Researcher: The target is a FeoA-like domain-containing ferrous iron transporter protein from Chromatiaceae: MDQRVSTSLTLAQLPVGACAVVTRIVGGHELHRKLRGLGIRLGTELRVEHRRGSGLVVSAGNTRIALGGGIVEKLTVSRLDQPS

The starting binder is a nanobody: QVQLVESGGGVVQPGRSLRLSCAASGSISSLVAMGWYRQAPGKQRELVASILTGFGITNYADSVKGRFTISRDNSKNTMYLQMNSLKPEDTAVYYCYAKGLVKVPSDVLALYDYWGQGTQVTVSS

Co-folded model of the target and the binder:
């Protein structure tokens, strides 16, 4: 049985409709604090709802969250809607 | 550490039904997706159906849409594949699979794939 490391992508690289889980947040304390206030942390599952400029609108549970382009590049995710 | 055990495979005539079960044990709270793959002799393993544990979104291969239904019993950590209107082309080994979150050093998570041993389904007249 083969075991593979999950493909590592930024949130910015996901197509609309993709589901993924946050595996790493690349940034300082202020970014981490901001994301936690929005309900986003390691292990948060996100669905990409649509693009907005250089950013995205995502769902986390029942909450929709608008994320700017600078932020979506700093969230490392792994896709859930296909095998690793 | 998750173990997956399939059951419910067998030999049936075309047009009949089977229900496959997959029991998950171990660190099952970490699972974020589950599903079924199949592999016929001489062919690549292909996705049959999947379900995301958080969002509840299901996905099906085009060849099985309308005939197969994936479901979960959260209280038993068991996943099912109801296979109706079976065709000879459905003959394959069916594998349960799951994805789980695993902590790695430096505040990073990884996804790990788990596979069952497979159960044979044969549709033959």
């Amino acid at each position: 049985m083969d075991q593979r490391v999950s493909t590592s992508l930024t949130l910015a690289q996901l197509p609309v409709g993709a589901c993924a889980v946050v595996t790493r947040i690349v940034g300082g304390h202020e970014l981490h604090r901001k994301l936690r206030g929005l309900g986003i942390r390691l292990g948060t599952e996100l669905r990409v709802e649509h693009r907005r400029g250089s950013g995205l609108v995502v769902s986390a549970g029942n909450t929709r969250i608008a994320l700017g382009g600078g932020i979506v590049e700093k969230l490392t995710v792994s896709r859930l809607d296909q095998p690793s | 550490q998750v173990q997956l055990v399939e059951s419910g495979g067998g030999v049936v005539q075309p047009g009949r039904s089977l229900r496959l079960s997959c029991a998950a044990s171990g660190s099952i709270s970490s699972l974020v997706a589950m599903g079924w793959y199949r592999q016929a002799p001489g062919k690549q393993r292909e996705l049959v159906a999947s379900i995301l544990t958080g969002f509840g979104i299901t996905n099906y291969a085009d060849s099985v849409k309308g005939r197969f239904t994936i479901s979960r019993d959260n209280s038993k950590n068991t996943m099912y594949l109801q296979m109706n209107s079976l065709k000879p082309e459905d003959t394959a080994v069916y594998y349960c699979y799951a994805k789980g979150l695993v902590k790695v050093p430096s505040d990073v998570l990884a996804l790990y794939d788990y596979w069952g041993q497979g159960t044979q389904v044969t549709v033959s007249s």

How does it sit?

Modeller: Structures and binding effects here are inferred by computation, not observed. Numbering is sequential along each chain, with no antibody scheme.

In the binder's CDR3, L101 rests on target V21, and L111 on V21, S78 and L80. Binder L109 pairs backbones with target T23 and contacts L42. From CDR1 and CDR2, V32 and L52 also meet target L80, while F55 covers target E45, L46 and R47.

Researcher: Take L52→M with L109→D. Binder L52 touches target C19 and L80, and L109 touches T23 and L42. Would binding get stronger?

Modeller: No, it is predicted to weaken greatly, so the start remains the working design. No reliable pose emerges. A charge beside target L42 may be costly, but neither edit is isolated.

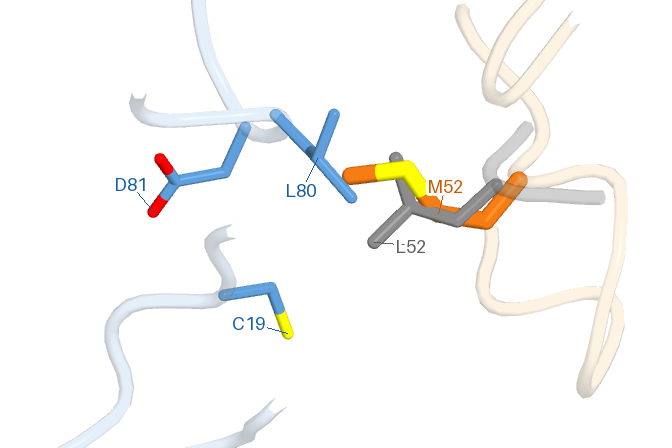
L52→M laid onto the earlier pose near target C19, L80 and D81, with the old side chain gray, the new orange and target residues blue. These views use one predicted model apiece and draw its polar contacts as dashes; only those that persist from model to model count as bonds in the text.

Researcher: Binder Y112 lies against target Q3 and hydrogen-bonds to it. How does Y112→V rank against the working design?

Modeller: The variant is predicted to bind more strongly and becomes the working design. Valine makes no lasting target contact, so the contacts don't explain the gain.

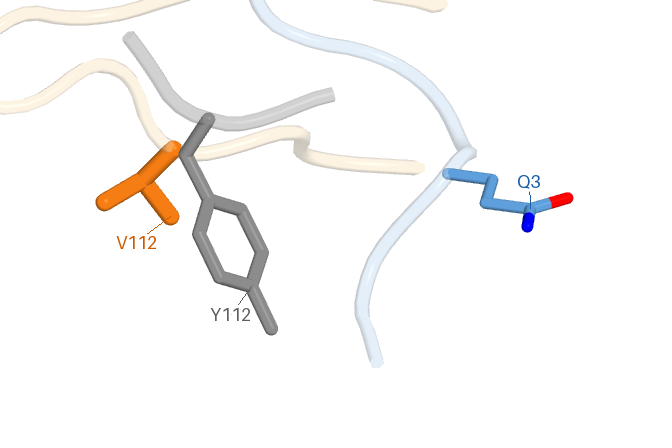
Y112→V beside target Q3.

Researcher: Binder D113 now only grazes target S84. Gain, loss or no change from D113→T?

Modeller: A predicted gain, carried forward. T113 rests on S84 and pairs backbones with target R4. Binder L111 does likewise with target S6, and Y114 reaches target Q3, although K99 loses a hydrogen bond to S84. Threonine suits extended backbones, which may help CDR3 align with the target's N-terminal stretch.

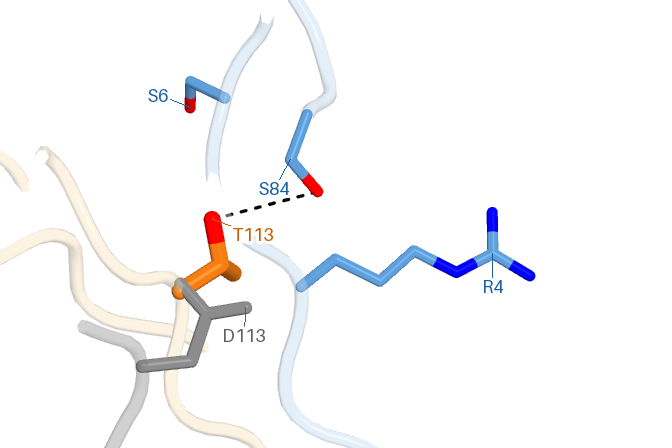
D113→T with target R4, S6 and S84.

Researcher: Binder F55 covers target E45 to R47, I57 brushes C19 and R47, and L109 meets T23 and L42. Would F55→V, I57→V and L109→M together strengthen binding?

Modeller: No, modelled binding falls sharply, and none is kept. M109 preserves leucine's contacts, but V55 only grazes target G61 and V57 loses touch. Shrinking both CDR2 side chains may sacrifice too much packing, despite a few new CDR3 contacts.

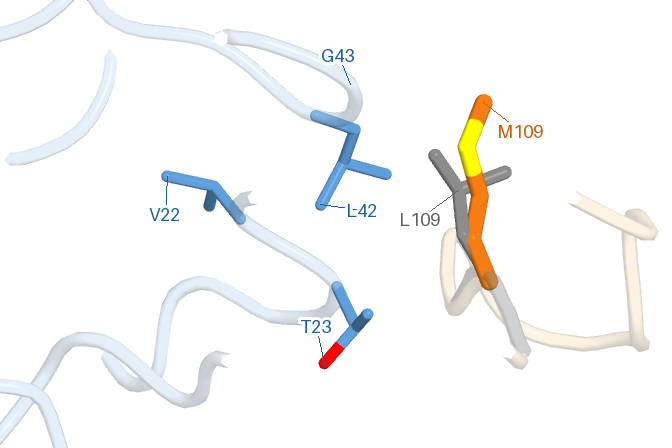
L109→M with target V22, T23, L42 and G43.

Researcher: Rank F55→S plus D107→T against the working design. Binder F55 covers target E45 to R47, and D107 skims target L42.

Modeller: The working design is predicted to bind more strongly, and stays. S55 hydrogen-bonds to target E45, T107 still skims L42, and binder V32 loses contact with E45. In this setting, the hydrogen bond may not repay the lost ring.

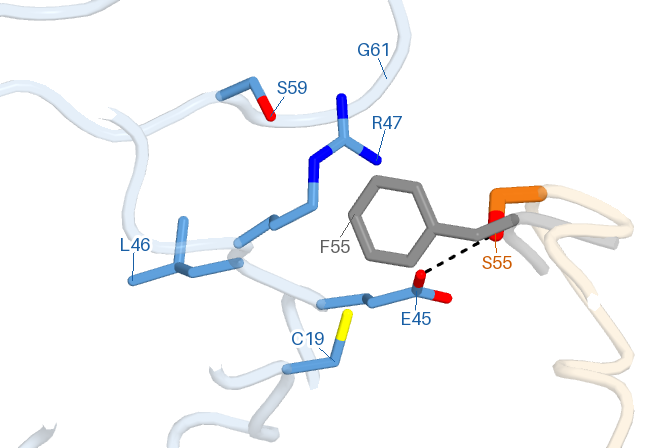
F55→S with target C19, E45, L46, R47, S59 and G61.

Researcher: Gain, loss or no change from V32→T, G54→D and L111→Q? Binder V32 touches target E45 and L80, and G54 grazes E45. L111 bonds to target S6 and lies against S78 and L80.

Modeller: A large predicted loss, so all are dropped. T32 keeps its contacts, but D54 puts a negative charge beside E45. Q111 hydrogen-bonds to S6 while losing the backbone pairing and L80. Repulsion and lost hydrophobic packing could both contribute.

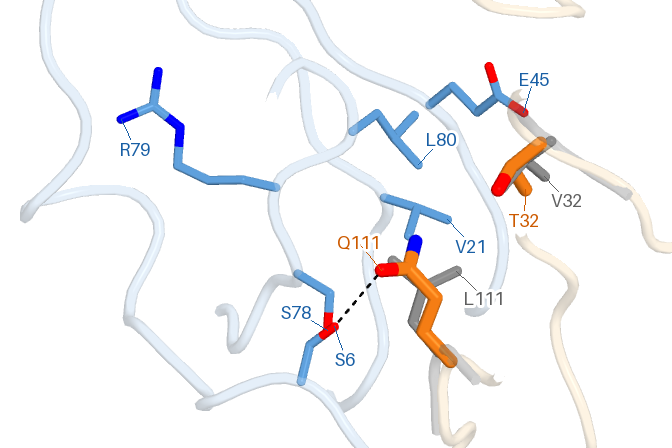
L111→Q and V32→T with target S6, V21, E45, S78, R79 and L80.

Researcher: Binder L52 sits on target C19 and L80, and L101 on V21. With L52→K and L101→F, would binding get stronger?

Modeller: No, it is expected to be far weaker, and the working design stands. There is no dependable pose. Lysine may suit that nonpolar patch poorly, or phenylalanine may crowd V21.

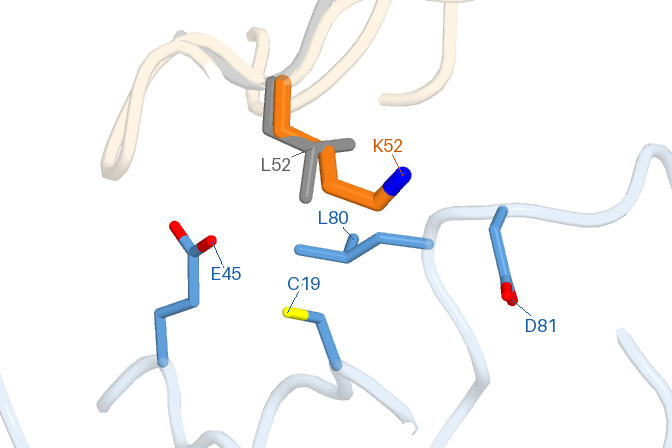
L52→K with target C19, E45, L80 and D81.

Researcher: Binder L31 has no stable target contact, and V108 leans on target R24. Which binds more strongly, the working design or L31→I with V108→R?

Modeller: The variant appears stronger in the prediction, and both edits carry forward. I31 stays off the target and R108 still leans on R24. Binder L111 gains a further hydrogen bond to target S6, and T113 one to the backbone of P83. The loop may settle better, though either edit could be responsible.

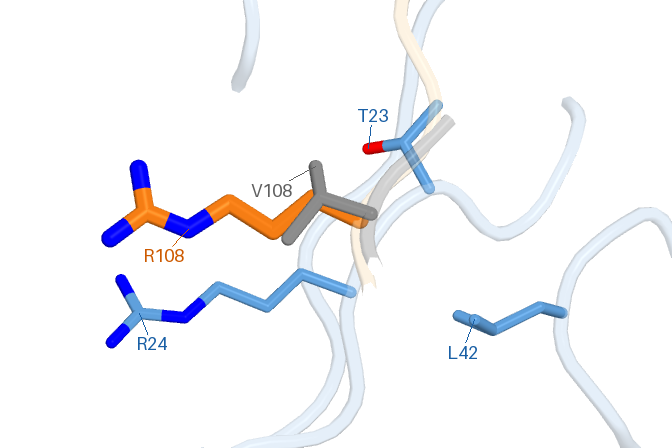
V108→R with target T23, R24 and L42.

Researcher: Gain, loss or no change from L101→Y and L109→Y? The first leucine's partner is target V21, and the second's are T23 and L42.

Modeller: A large computed loss, so both leucines stay. The variant cannot be placed reliably, but tyrosine may be too bulky at one or both sites.

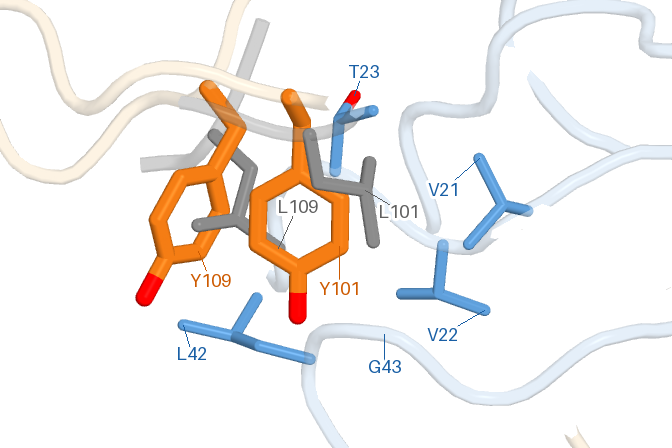
L109→Y and L101→Y with target V21, V22, T23, L42 and G43.

Researcher: Binder F55 now touches target S59 as well as E45 to R47. L109 holds T23 and L42, and L111 contacts S6, V21, S78 and L80. Would F55→Y, L109→V and L111→Y strengthen binding?

Modeller: No, predicted binding is far weaker, and the working design is unchanged. With no trustworthy pose, crowding at the closely surrounded position 111 is only a possibility.

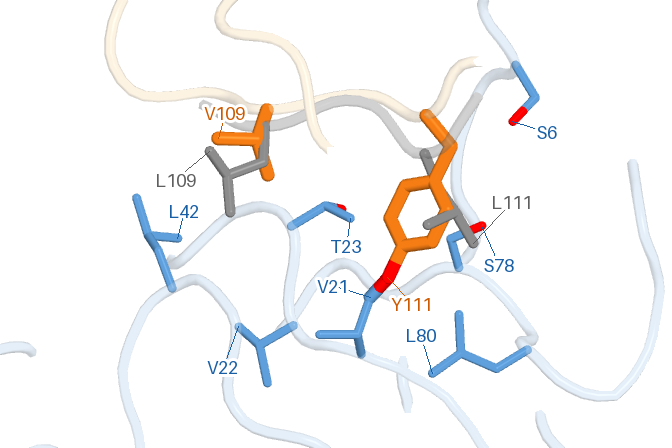
L111→Y and L109→V with target S6, V21, T23, L42, S78 and L80.

Researcher: Binder I57 rests on target R47, while T113 bonds to the backbones of target R4 and P83. How does I57→R with T113→D rank?

Modeller: The working design has the stronger predicted binding and is retained. R57 bonds to the backbone of target G17 but sits near the like-charged R47. D113 keeps the R4 pairing and bonds to S84 instead of P83. Binder K99 loses target P83, and Y114 loses Q3. This fits threonine's earlier advantage, though R57 may contribute.

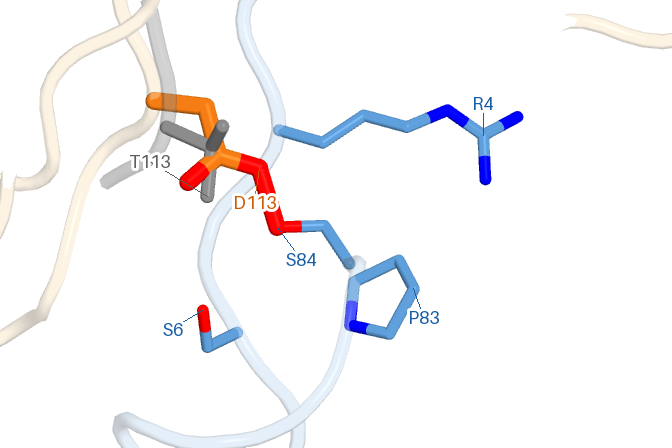
T113→D with target R4, S6, P83 and S84.

Researcher: Gain, loss or no change from F55→S with R108→V? Binder F55 covers target E45 to R47 and S59, and R108 touches R24.

Modeller: A predicted loss, and neither is kept. S55 again trades the ring's packing for a hydrogen bond to E45, while V108 still touches R24. That trade may be the cost here, but reverting position 108 could matter too.

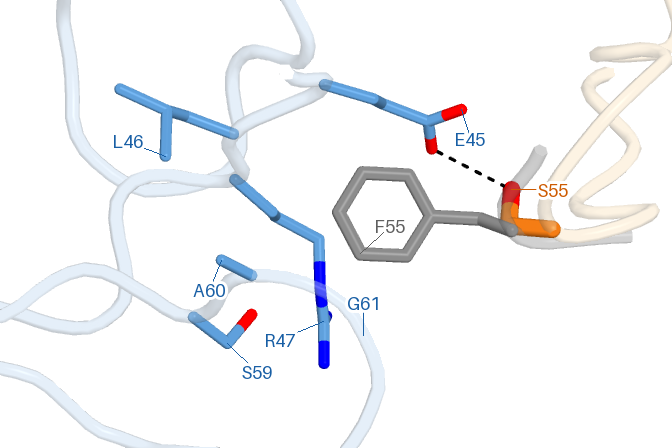
F55→S with target E45, L46, R47, S59, A60 and G61.

Researcher: Binder R108 lies against another arginine, target R24. If the binder carried R108→E, would binding get stronger?

Modeller: No, modelled binding stays about the same, so R108 remains. E108 keeps the packing and adds a salt bridge to R24. The attraction may only offset the cost of stripping water from the charges.

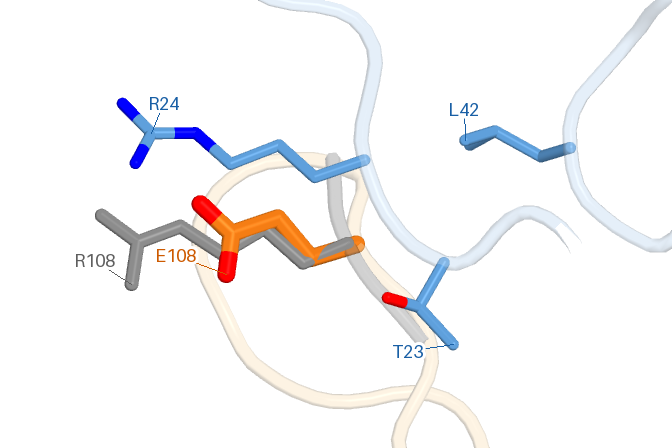
R108→E with target T23, R24 and L42.

Researcher: How do V32→L, L111→E and Y114→K together rank against the working design? Binder V32 touches target E45 and L80, and Y114 rests on target Q3. Binder L111 bonds to target S6 and nestles against V21, S78 and L80.

Modeller: The working design is predicted to bind far more strongly, so none carries forward. L32 keeps only L80, and K114 shifts to target D2. E111 hydrogen-bonds to target S78 and S84 but gives up leucine's packing and the S6 pairing. Binder T113 also loses its pairing with target R4. A charge on that largely nonpolar patch may dislodge the loop, although the other edits could share the blame.

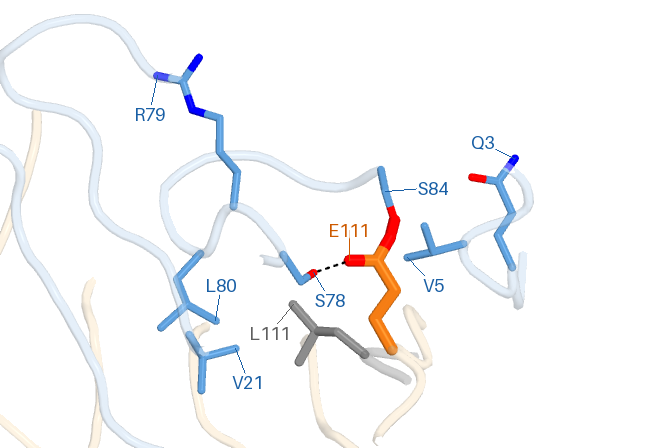
L111→E with target Q3, V5, V21, S78, R79, L80 and S84.

Researcher: Gain, loss or no change from F55→Y with L109→V? Binder F55 still covers target E45 to R47 and S59, and L109 meets T23 and L42.

Modeller: A predicted loss, and the working design stays. Y55 bonds to the backbones of target E45 and S59 and contacts A60 and G61, but leaves L46 and R47. V109 keeps T23 but falls short of L42. Either loss of packing could matter. The earlier trial that also carries L111→Y fares worse still, which points to tyrosine at 111 as an added burden.

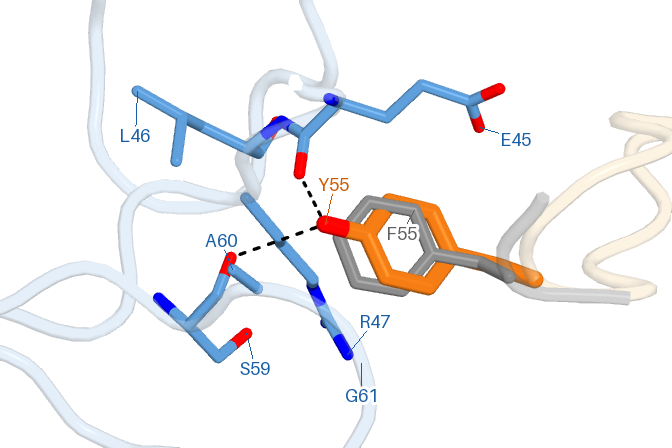
F55→Y with target E45, L46, R47, S59, A60 and G61.

Researcher: Binder F55 has those same contacts, I57 rests on target R47, and P105 makes no lasting target contact. With F55→S, I57→R and P105→S, would binding get stronger?

Modeller: Yes, it is predicted to get stronger, and all three edits join the working design. S55 hydrogen-bonds to target E45 through both its backbone and its side chain, and binder L52 now touches E45 too. R57 lies against R47 despite their like charges, while S105 stays off the target. F55→S and I57→R each appear in earlier losing combinations, so their value may depend on context. Serine might leave room for arginine to pack, or removing proline might relax CDR3, but no edit is isolated.

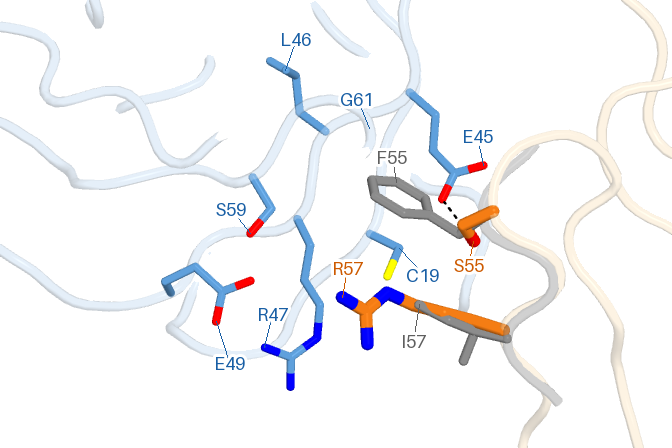
F55→S and I57→R with target C19, E45, L46, R47, E49, S59 and G61.

Researcher: Which design is best overall?

Modeller: The one carrying L31→I, F55→S, I57→R, P105→S, V108→R, Y112→V and D113→T. It is predicted to bind far more strongly than the start, with a confidently modelled interface. Its sequence is: QVQLVESGGGVVQPGRSLRLSCAASGSISSIVAMGWYRQAPGKQRELVASILTGSGRTNYADSVKGRFTISRDNSKNTMYLQMNSLKPEDTAVYYCYAKGLVKVSSDRLALVTYWGQGTQVTVSS

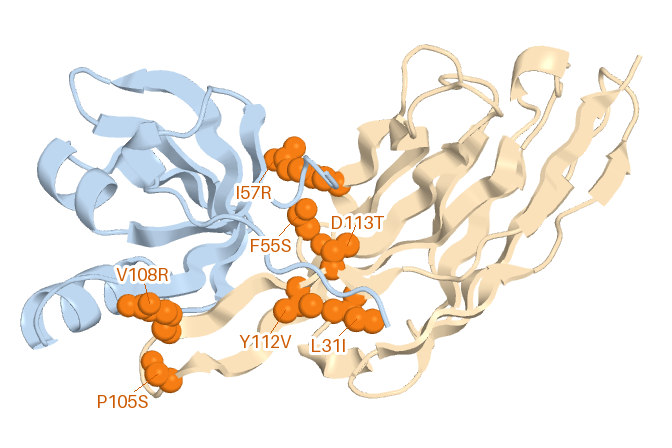
The final complex, with the target pale blue, the binder pale orange and the side chains that differ from the start as orange spheres.

Researcher: What does this target want from a binder?

Modeller: The predictions favor a CDR3 that pairs backbones with the target, joining binder 109 to target T23, 111 to S6 and 113 to R4. They favor threonine over aspartate at 113 and valine over tyrosine at 112. They also favor keeping the aliphatic contacts: binder L111 on target V21 and L80, L109 on L42, L52 on C19 and L80, and V32 on L80. Every variant that puts a charge or an aromatic ring at binder 52, 101, 109 or 111 has far weaker predicted binding, so these look best avoided, though each comes with other edits.

Elsewhere the predictions accept polar side chains. Binder S55 and R57 suit target E45 and R47 when combined with each other and S105. At binder 108, arginine and glutamate fare about equally against target R24, so charge matching alone looks like a poor guide there.